Target, a DUF3303 domain-containing protein: MKFMINWTVHEDKRHEVLQTFGSMTPEDDAAQRGPSMTQIGRWHEPVSGTGVAIVEADSMDTVTAFLLNWNHVCDIEVTPVLDDAETRAVVQSLS

Starting antibody Fv, with VH and VL each numbered sequentially: VH: EVQLVESGGGLVQPGGSLRLSCAASGFNLRKHKMNWVRQAPGKGLEWVSYISDDGDTIYYADSVKGRFTISRDNAKNSLYLQMNSLRAEDTAVYYCAREATFISRRGLISILLYWGQGTLVTVSS VL: DIVMTQSPLSLPVTPGEPASISCRSSQSLLDSNGNILLDWYLQKPGQSPQLLIYLVSNRASGVPDRFSGSGSGTDFTLKISRVEAEDVGVYYCMQNLELLTFGQGTRLEIK

Here is the predicted structure of the unmutated complex.
């Protein structure tokens, strides 16, 4: 399943979170994300401390377990999503 | 890619000296905790030395205190281990290893995640 | 000084059977935040050590789900539910509470 993650870093934590992220390598980031979740893409707006990611995992349990490491410094919204091909397949199946 | 490449190993007589180098690529060495770990032939892993990300905190295993010195050169993105007064029991493959910092609900966690290929030091008459 | 003691030191296993490796610390590995600082490494023949499990039970990236870690206090266990030929190597537990210390290693072999 694909999930859209929208976050806003808490105002009082913005500088700390940016400094921590800036020191991480892509390999560090992947290692913390673990083998059960794949990042399709991630985009940052670092001035306001907001961003969006698209991830893939077998269940919401996996996504939740990861995000509970972050929700003390961010407000986070998670939405199940489909890509173009998946959406087309669903619509076509209704015919 | 995070890569660590050790060099400077070789054959040396007891009482001699060697300097090991670890060239880092894919990350800025200055921002990470670094370790040396060694493995005598046919033996287990033994931690040797640690240097903190800011360089202010340095630790050594008791077996090497006073003989070995860890340092780094941020301009060359390289870690070093100066080994003096070498003994036969210092014969080992020496690994350079980098920690990674994970964020968790229980604070920041350091994990020894990346290892180089190792360089062999042989101390023999 | 925290001493890490592994058992067994040699572990011959028939392919497809389970394996279990014990690690005992000389003192608690609990930090002030409640983390238990116990990690497991695998060194395959001719290779550098690789992280297998961190913080007792978390699998590192790329580690199959047949590997699991557990433990509390001073007693920790690594289990392989079904051993495969690629699992051959030396397994080390490591504490990261006070400096770093490794167990003696457990050599897993296919018999």
């Amino acid at each position: 399943m694909k999930f859209m993650i929208n976050w806003t870093v808490h105002e009082d934590k913005r500088h700390e979170v940016l400094q921590t992220f800036g020191s991480m390598t892509p390999e560090d980031d992947a290692a913390q994300r673990g083998p059960s979740m794949t990042q399709i893409g991630r985009w940052h707006e670092p001035v306001s401390g907001t961003g969006v990611a698209i991830v893939e995992a077998d269940s919401m349990d996996t996504v939740t377990a990861f995000l509970l490491n972050w929700n003390h410094v961010c407000d986070i919204e998670v939405t199940p999503v489909l890509d173009d091909a998946e959406t087309r397949a669903v619509v076509q199946s209704l015919s | 890619e995070v890569q660590l490449v050790e060099s400077g190993g070789g054959l040396v007589q007891p009482g001699g000296s060697l300097r090991l180098s670890c060239a880092a690529s894919g990350f800025n060495l200055r921002k990470h905790k670094m370790n040396w770990v060694r493995q005598a032939p046919g033996k287990g892993l033994e931690w040797v030395s640690y240097i903190s990300d800011d360089g202010d905190t340095i630790y050594y295993a008791d077996s090497v205190k006073g003989r070995f010195t860890i340092s780094r050169d941020n301009a060359k993105n390289s870690l070093y281990l100066q080994m003096n007064s070498l003994r036969a029991e210092d014969t080992a493959v020496y690994y350079c290893a980098r920690e990674a910092t994970f964020i968790s609900r229980r604070g920041l966690i350091s994990i020894l995640l990346y290892w180089g290929q190792g360089t062999l030091v042989t101390v023999s008459s | 000084d925290i001493v890490m003691t592994q058992s067994p030191l040699s572990l011959p296993v028939t392919p497809g059977e389970p394996a279990s490796i014990s690690c005992r610390s000389s003192q608690s590995l609990l930090d002030s935040n409640g983390n238990i600082l116990l990690d497991w490494y695998l060194q395959k023949p001719g290779q550098s050590p690789q992280l297998l499990i961190y913080l007792v039970s978390n699998r590192a990236s790329g580690v199959p789900d047949r590997f699991s870690g557990s433990g509390s206090g001073t007693d920790f266990t690594l289990k392989i539910s079904r051993v495969e030929a690629e699992d051959v190597g030396v397994y080390y537990c490591m504490q990261n509470l006070e400096l770093l210390t490794f167990g003696q290693g457990t050599r897993l072999e296919i018999k």

Nothing here has been assayed; the structures and all effects on binding are a model's predictions.

## Design 1: VL S61N, VL E98D

With VL S61N and VL E98D, predicted affinity rises over the start. In CDR-L2, VL Ser61 only grazes target Ala31 and Pro35, whereas the longer Asn61 rests against target Ala30. VL position 98, in CDR-L3, makes no lasting contact as either Glu or Asp. The added reach of Asn is a plausible cause, though the substitutions are not tested separately. Both are kept in the new running best.

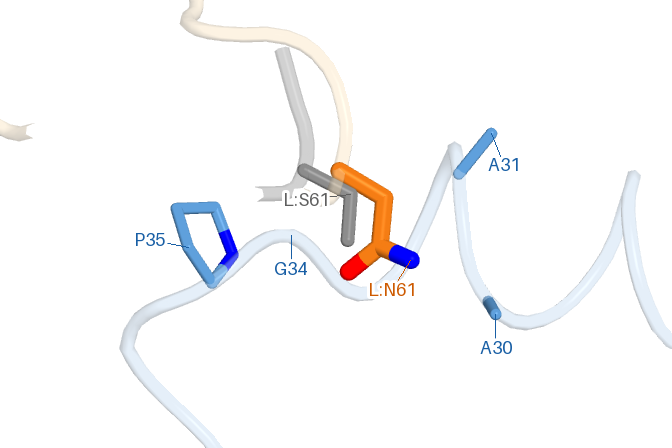
VL S61N beside target Ala30, Ala31, Gly34 and Pro35, with the old side chain gray, the new one orange and target residues blue. Only one of the repeated predictions is pictured each time, with dashes for its possible hydrogen bonds; the text follows the consensus of the predictions, so the two can differ.

## Design 2: VH F102Y, VL R59L

The pair VH F102Y and VL R59L underperforms the running best in silico and is dropped. In CDR-H3, VH Tyr102 lies against target Ala31 and Gln32 just as Phe did. In CDR-L2, VL Leu59 loses the contact that the longer Arg made with target Pro35. A backbone-to-backbone hydrogen bond between VH Arg105 and target Asn69 also disappears. Either loss could contribute.

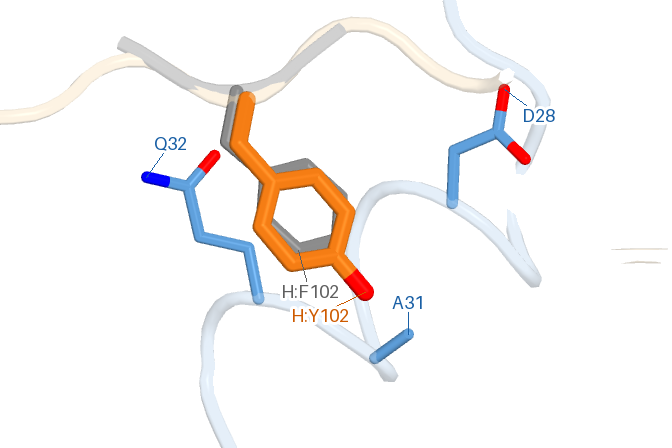
VH F102Y with target Asp28, Ala31 and Gln32.

## Design 3: VH F102S, VH L113G

Predicted affinity falls sharply with VH F102S and VH L113G, and neither is kept. In the running best, VH Phe102 covers target Ala31 and Gln32, while VH Leu113 brushes target Asp28 and Ala31. The variant cannot be placed reliably on the target, so its contacts are unknown. Removing two bulky hydrophobic side chains may both reduce the contact surface and loosen CDR-H3.

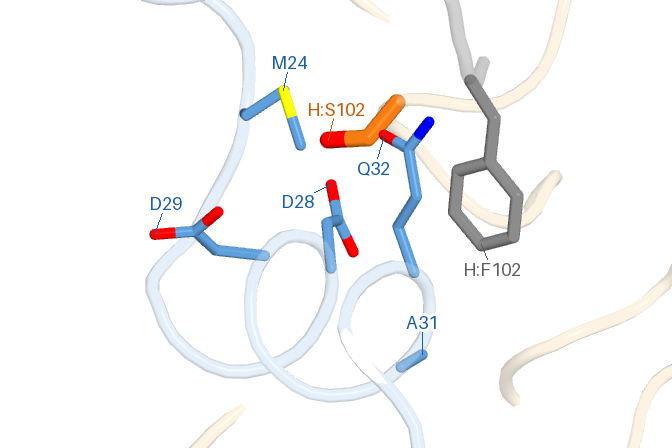
VH F102S, with the variant laid onto the earlier design's pose, near target Met24, Asp28, Asp29, Ala31 and Gln32.

## Design 4: VH R105L, VL R59H

Combining VH R105L with VL R59H is predicted to be deleterious, so the running best stands. In CDR-H3, VH Leu105 still hydrogen-bonds to target Asn69 through its main chain, but lacks the backbone-to-backbone bond seen with Arg. VL His59 gives up target Pro35, while VH Tyr114 gains a hydrogen bond to the backbone of target Glu27. The losses match those of design 2, suggesting that one or both matter.

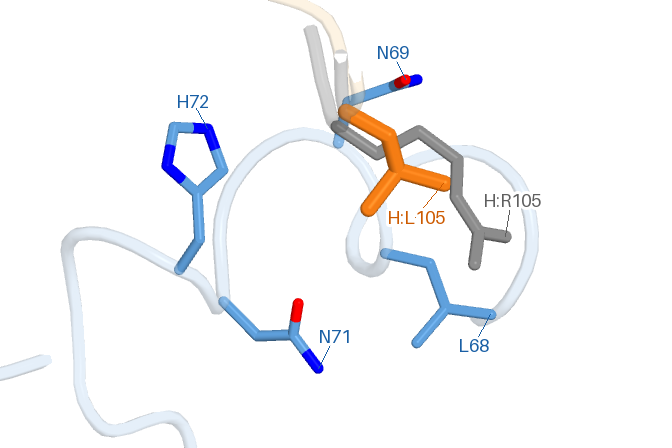
VH R105L with target Leu68, Asn69, Asn71 and His72.

## Design 5: VH R98I, VH F102Y

Together, VH R98I and VH F102Y are predicted to be roughly neutral, and they are not adopted. At the base of CDR-H3, VH Ile98 cannot form the salt bridge that Arg made with target Asp28. VH Tyr102 keeps the contacts of Phe and adds a hydrogen bond to the backbone of target Ala31.

The binder also shifts, bringing VH Phe27, Lys31 and Ala100 against target Glu27, Thr25 and Asp28, respectively. VH Val2 loses its contact with target Thr25 and its backbone bond to target Glu27, and VH His32 loses its bond to target Ser23. These gains and losses may cancel.

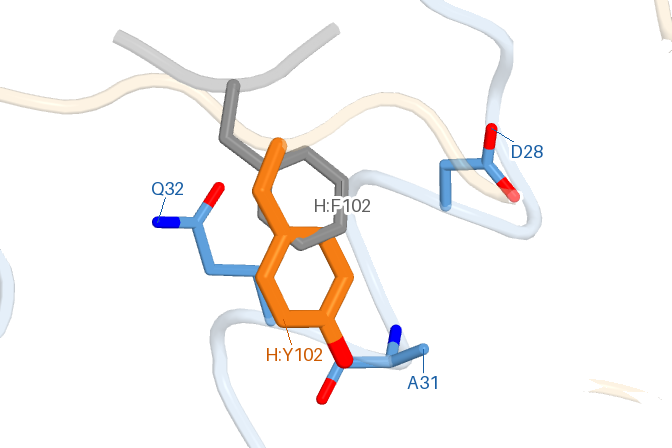
VH F102Y near target Asp28, Ala31 and Gln32.

## Design 6: VH F102Y, VH R105G

Pairing VH F102Y with VH R105G underperforms by a wide margin in silico, and the pair is discarded. Beforehand, VH Phe102 meets target Ala31 and Gln32, and the VH Arg105 backbone bonds to target Asn69. No dependable complex emerges for the variant. Because Tyr102 appears in a neutral design, suspicion leans toward Gly, whose flexibility could unsettle the loop, but this remains an inference.

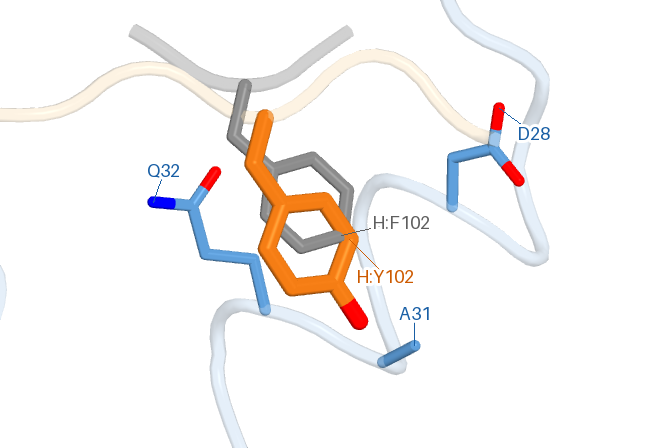
VH F102Y alongside target Asp28, Ala31 and Gln32.

## Design 7: VH F102L, VH I103M

With VH F102L and VH I103M, predicted affinity rises greatly, making this the running best. VH Leu102 stays against target Gln32 but draws back from target Ala31. VH Met103 preserves the backbone hydrogen bond to target Gln32 and the contact with target Trp70, while dropping the contact Ile had with target Thr20. VH Arg105 loses its backbone-to-backbone bond with target Asn69.

The contacts alone do not explain the gain. One possibility is that flexible, unbranched Met fits beside the Trp ring better than a branched side chain.

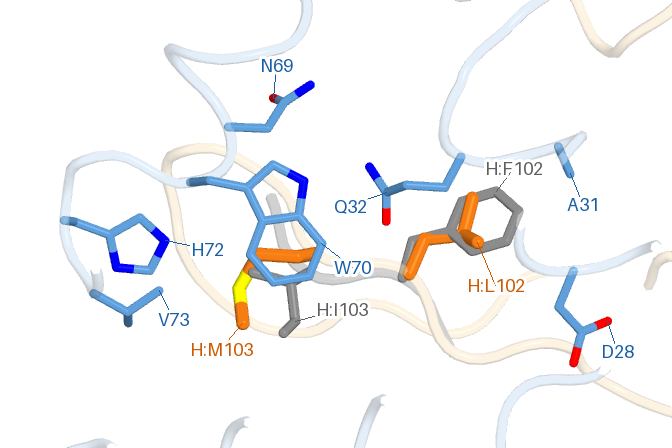
VH I103M and VH F102L with target Asp28, Ala31, Gln32, Asn69, Trp70, His72 and Val73.

## Design 8: VH L102Q, VH M103L

The combination of VH L102Q and VH M103L is predicted to be strongly deleterious and is rejected. VH Gln102 adds hydrogen bonds to the backbones of target Asp28 and Gln32, and touches target Ala31 as well as Gln32. VH Leu103 keeps the contacts of Met and also reaches target Asn69. These additions do not account for the decline. Burying a polar amide may cost more than its bonds repay, or branched Leu may fit poorly beside target Trp70.

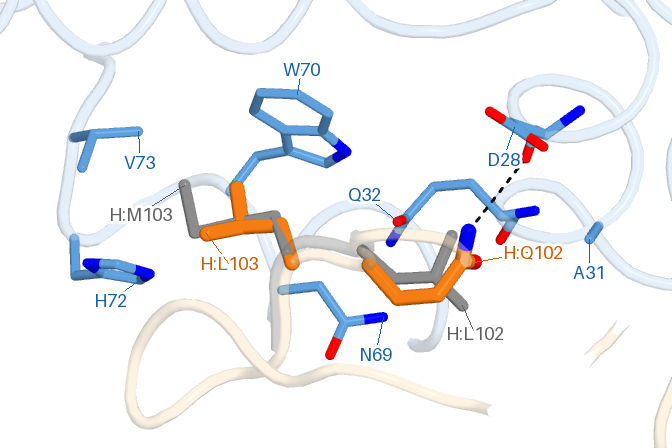
VH M103L and VH L102Q with target Asp28, Ala31, Gln32, Asn69, Trp70, His72 and Val73.

## Design 9: VH G107R, VL N61L

Introducing VH G107R and VL N61L makes predicted affinity fall steeply, so both are left out. VH Gly107 in CDR-H3 skims target His72, and VL Asn61 now lightly touches target Ala30, Ala31, Gly34 and Pro35. Neither replacement holds a contact. VH Glu1 and Ser104 lose backbone bonds to target Glu27 and His72, respectively, and VH Val2 no longer rests against target Glu27, although VH Leu102 and Met103 gain some packing. Arg may distort a turn that needs Gly, or Leu may suit the exposed edge less well than polar Asn.

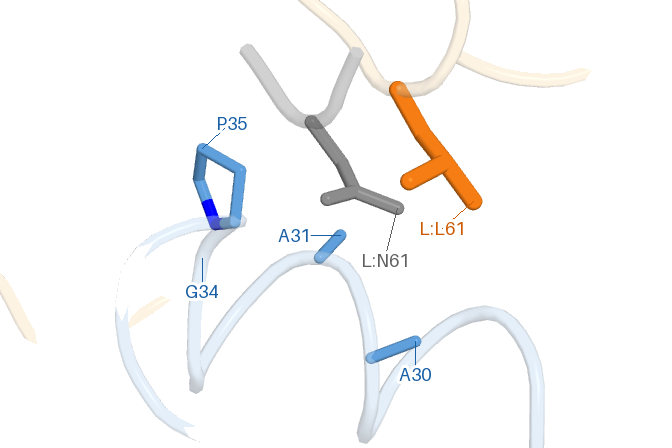
VL N61L with target Ala30, Ala31, Gly34 and Pro35.

## Design 10: VH H32N, VH R105L

The design carrying VH H32N and VH R105L heavily underperforms in silico and is set aside. In CDR-H1, VH His32 hydrogen-bonds to the backbone of target Ser23, which the shorter Asn hardly reaches. VH Lys31 also loses contact with that serine, and VH Glu1 loses its bond to target Glu27, while VL Asn61 settles against target Ala30. VH Leu105 retains the backbone bond to target Asn69. A looser CDR-H1 is a plausible cause, but Leu105 also features in design 4 and may share the blame.

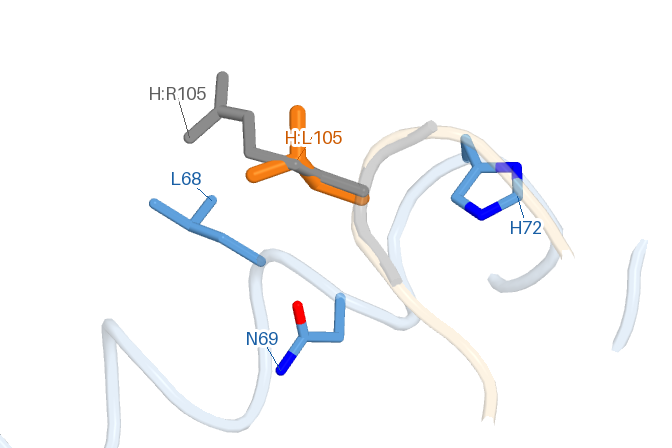
VH R105L near target Leu68, Asn69 and His72.

## Design 11: VH F27Y, VH S104Y

VH F27Y plus VH S104Y is predicted to be highly deleterious, leaving the running best unchanged. In CDR-H1, VH Tyr27 presses against target Thr25, which Phe only grazed, but VH Lys31 leaves target Ser23. In CDR-H3, the backbone bond from VH Ser104 to target His72 gives way to faint contacts between Tyr and target Asn69 and His72. VH Met103 now leans on that histidine. The large ring at VH 104 may push the loop backbone out of bonding position.

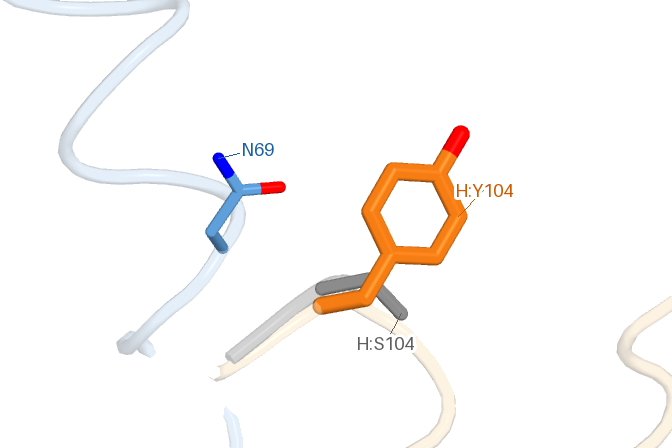
VH S104Y beside target Asn69.

## Design 12: VH L102F, VL L30V

Predicted affinity is about unchanged by VH L102F and VL L30V, and neither is retained. Restoring VH Phe102 adds target Ala31 to the contact with target Gln32. VL position 30, in CDR-L1, does not engage the target as Leu or Val. Phe and Leu therefore look interchangeable at VH 102, which points to VH Met103 as the likelier source of the gain in design 7.

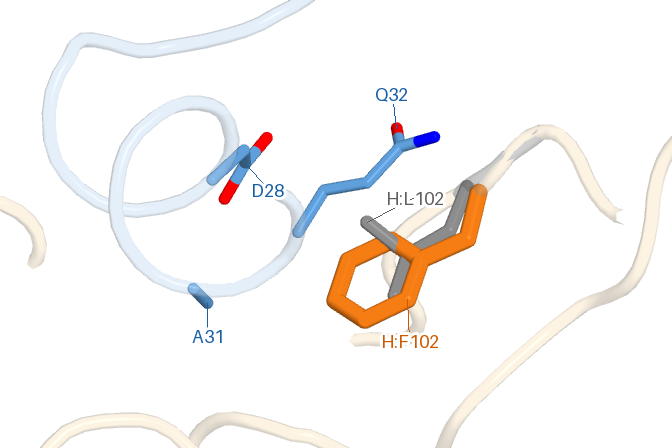
VH L102F with target Asp28, Ala31 and Gln32.

## Design 13: VH A100N, VL N61H

With VH A100N and VL N61H, predicted affinity falls far below the running best, and the pair is dropped. In CDR-H3, VH Asn100 hydrogen-bonds to target Asp28, which Ala only brushed. VL His61 sits against target Gly34 and Pro35 more firmly than Asn did, and VH Met103 reaches target His72. However, VH Val2 loses target Thr25 and its backbone bond to target Glu27, and VH His32 loses its bond to target Ser23. The larger side chains may gain local contacts by displacing the binder, though the same losses are tolerated in design 5 and cannot be the whole explanation.

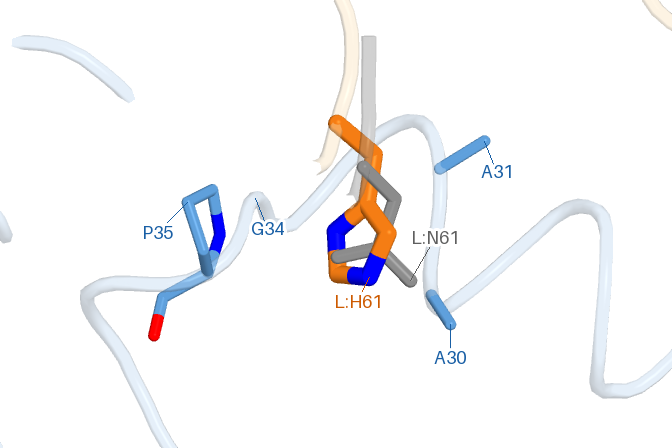
VL N61H with target Ala30, Ala31, Gly34 and Pro35.

## Design 14: VH Y114F, VL A60I

The pair VH Y114F and VL A60I outperforms the running best in silico and replaces it. At the end of CDR-H3, VH Phe114 keeps its ring against target Glu27 but, lacking the hydroxyl, gives up hydrogen bonding to target Asp28. VH Glu1 also loses its bond to target Glu27. VL Ile60 just reaches target Ala31 and Pro35, where Ala had no lasting contact. Its neighbors close in, VL Arg59 on target Pro35 and VL Asn61 on target Ala30 and Gly34. Better seating of CDR-L2 may outweigh the lost bonds, though neither substitution is isolated.

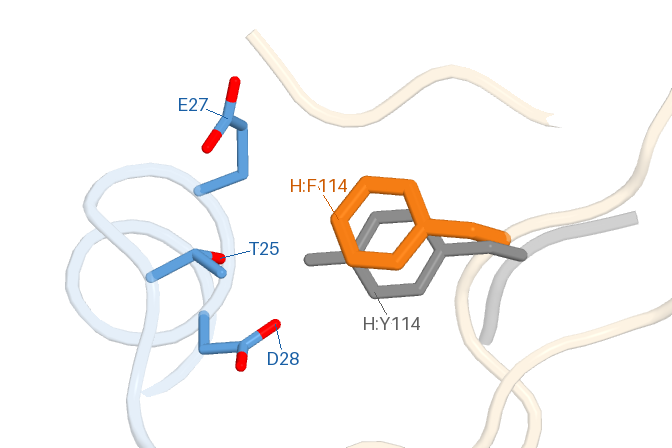
VH Y114F with target Thr25, Glu27 and Asp28.

## Design 15: VH G26S, VL N61S

Adding VH G26S and VL N61S is predicted to be deleterious, so neither is kept. In CDR-H1, VH Ser26 loses the light touch of Gly on target Thr25. VL Ser61 trades target Ala30 and Gly34 for contact with target Ala31 and hydrogen bonds to the backbones of target Ala31 and Arg33. VH Met103 gains target Val73, and VL Tyr54 bonds to target Gln32. In exchange, VH His32, VH Arg105 and VL Arg59 lose their links to target Ser23, Asn69 and Pro35, respectively. These widely spread losses may cost more than the new contacts return.

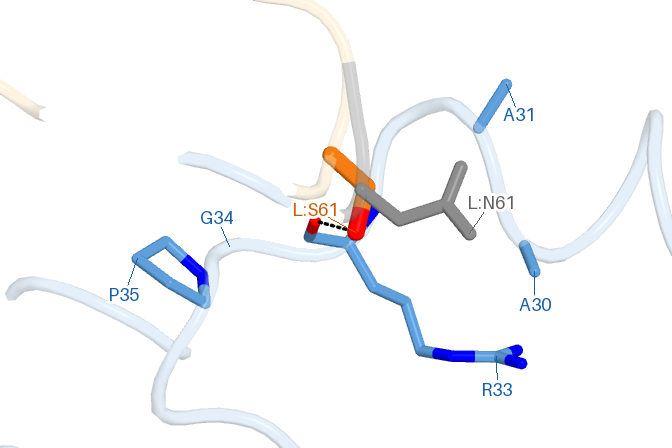
VL N61S with target Ala30, Ala31, Arg33, Gly34 and Pro35.

## Final design

Design 14 is the overall best, with predicted affinity far above the start and a confidently modelled interface. It carries VH F102L, I103M and Y114F, together with VL A60I, S61N and E98D.

Final sequence: VH: EVQLVESGGGLVQPGGSLRLSCAASGFNLRKHKMNWVRQAPGKGLEWVSYISDDGDTIYYADSVKGRFTISRDNAKNSLYLQMNSLRAEDTAVYYCAREATLMSRRGLISILLFWGQGTLVTVSS VL: DIVMTQSPLSLPVTPGEPASISCRSSQSLLDSNGNILLDWYLQKPGQSPQLLIYLVSNRINGVPDRFSGSGSGTDFTLKISRVEAEDVGVYYCMQNLDLLTFGQGTRLEIK

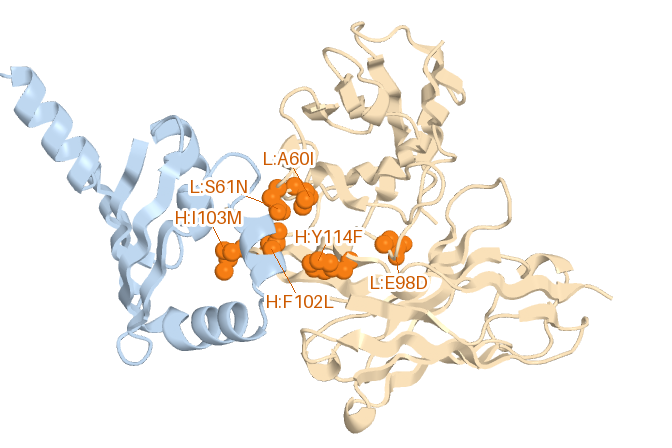
The whole final complex, with the target pale blue, the binder pale orange and side chains that differ from the start as orange spheres.

## What the target wants

The predictions favor an interface centered on CDR-H3. They prefer Met at VH 103 against target Trp70, hydrophobic Leu or Phe at VH 102 against target Gln32, and small Ala at VH 100 beside target Asp28. The ring at VH 114 meets target Glu27 and can do without a hydroxyl. VH Ser104 and Arg105 bond to target His72 and Asn69 through their backbones, so loop shape probably matters. VH Arg98 pairs with target Asp28, although a shifted pose tolerates its loss.

On either side, the favored design keeps VH Val2 against target Thr25 and Glu27, VH His32 bonded to target Ser23, and VL Arg59, Ile60 and Asn61 along the target stretch from Ala30 to Pro35.

Since every substitution comes paired with another, warnings about single positions are tentative. The predictions disfavor designs with Ser or Gln at VH 102, Gly at VH 105 or 113, Leu at VH 103 or 105, or larger residues at VH 100, 104 or 107, as well as those replacing VH His32, VL Arg59 or VL Asn61. Overall, they favor well-fitting hydrophobic side chains and preserved loop geometry over extra hydrogen bonds.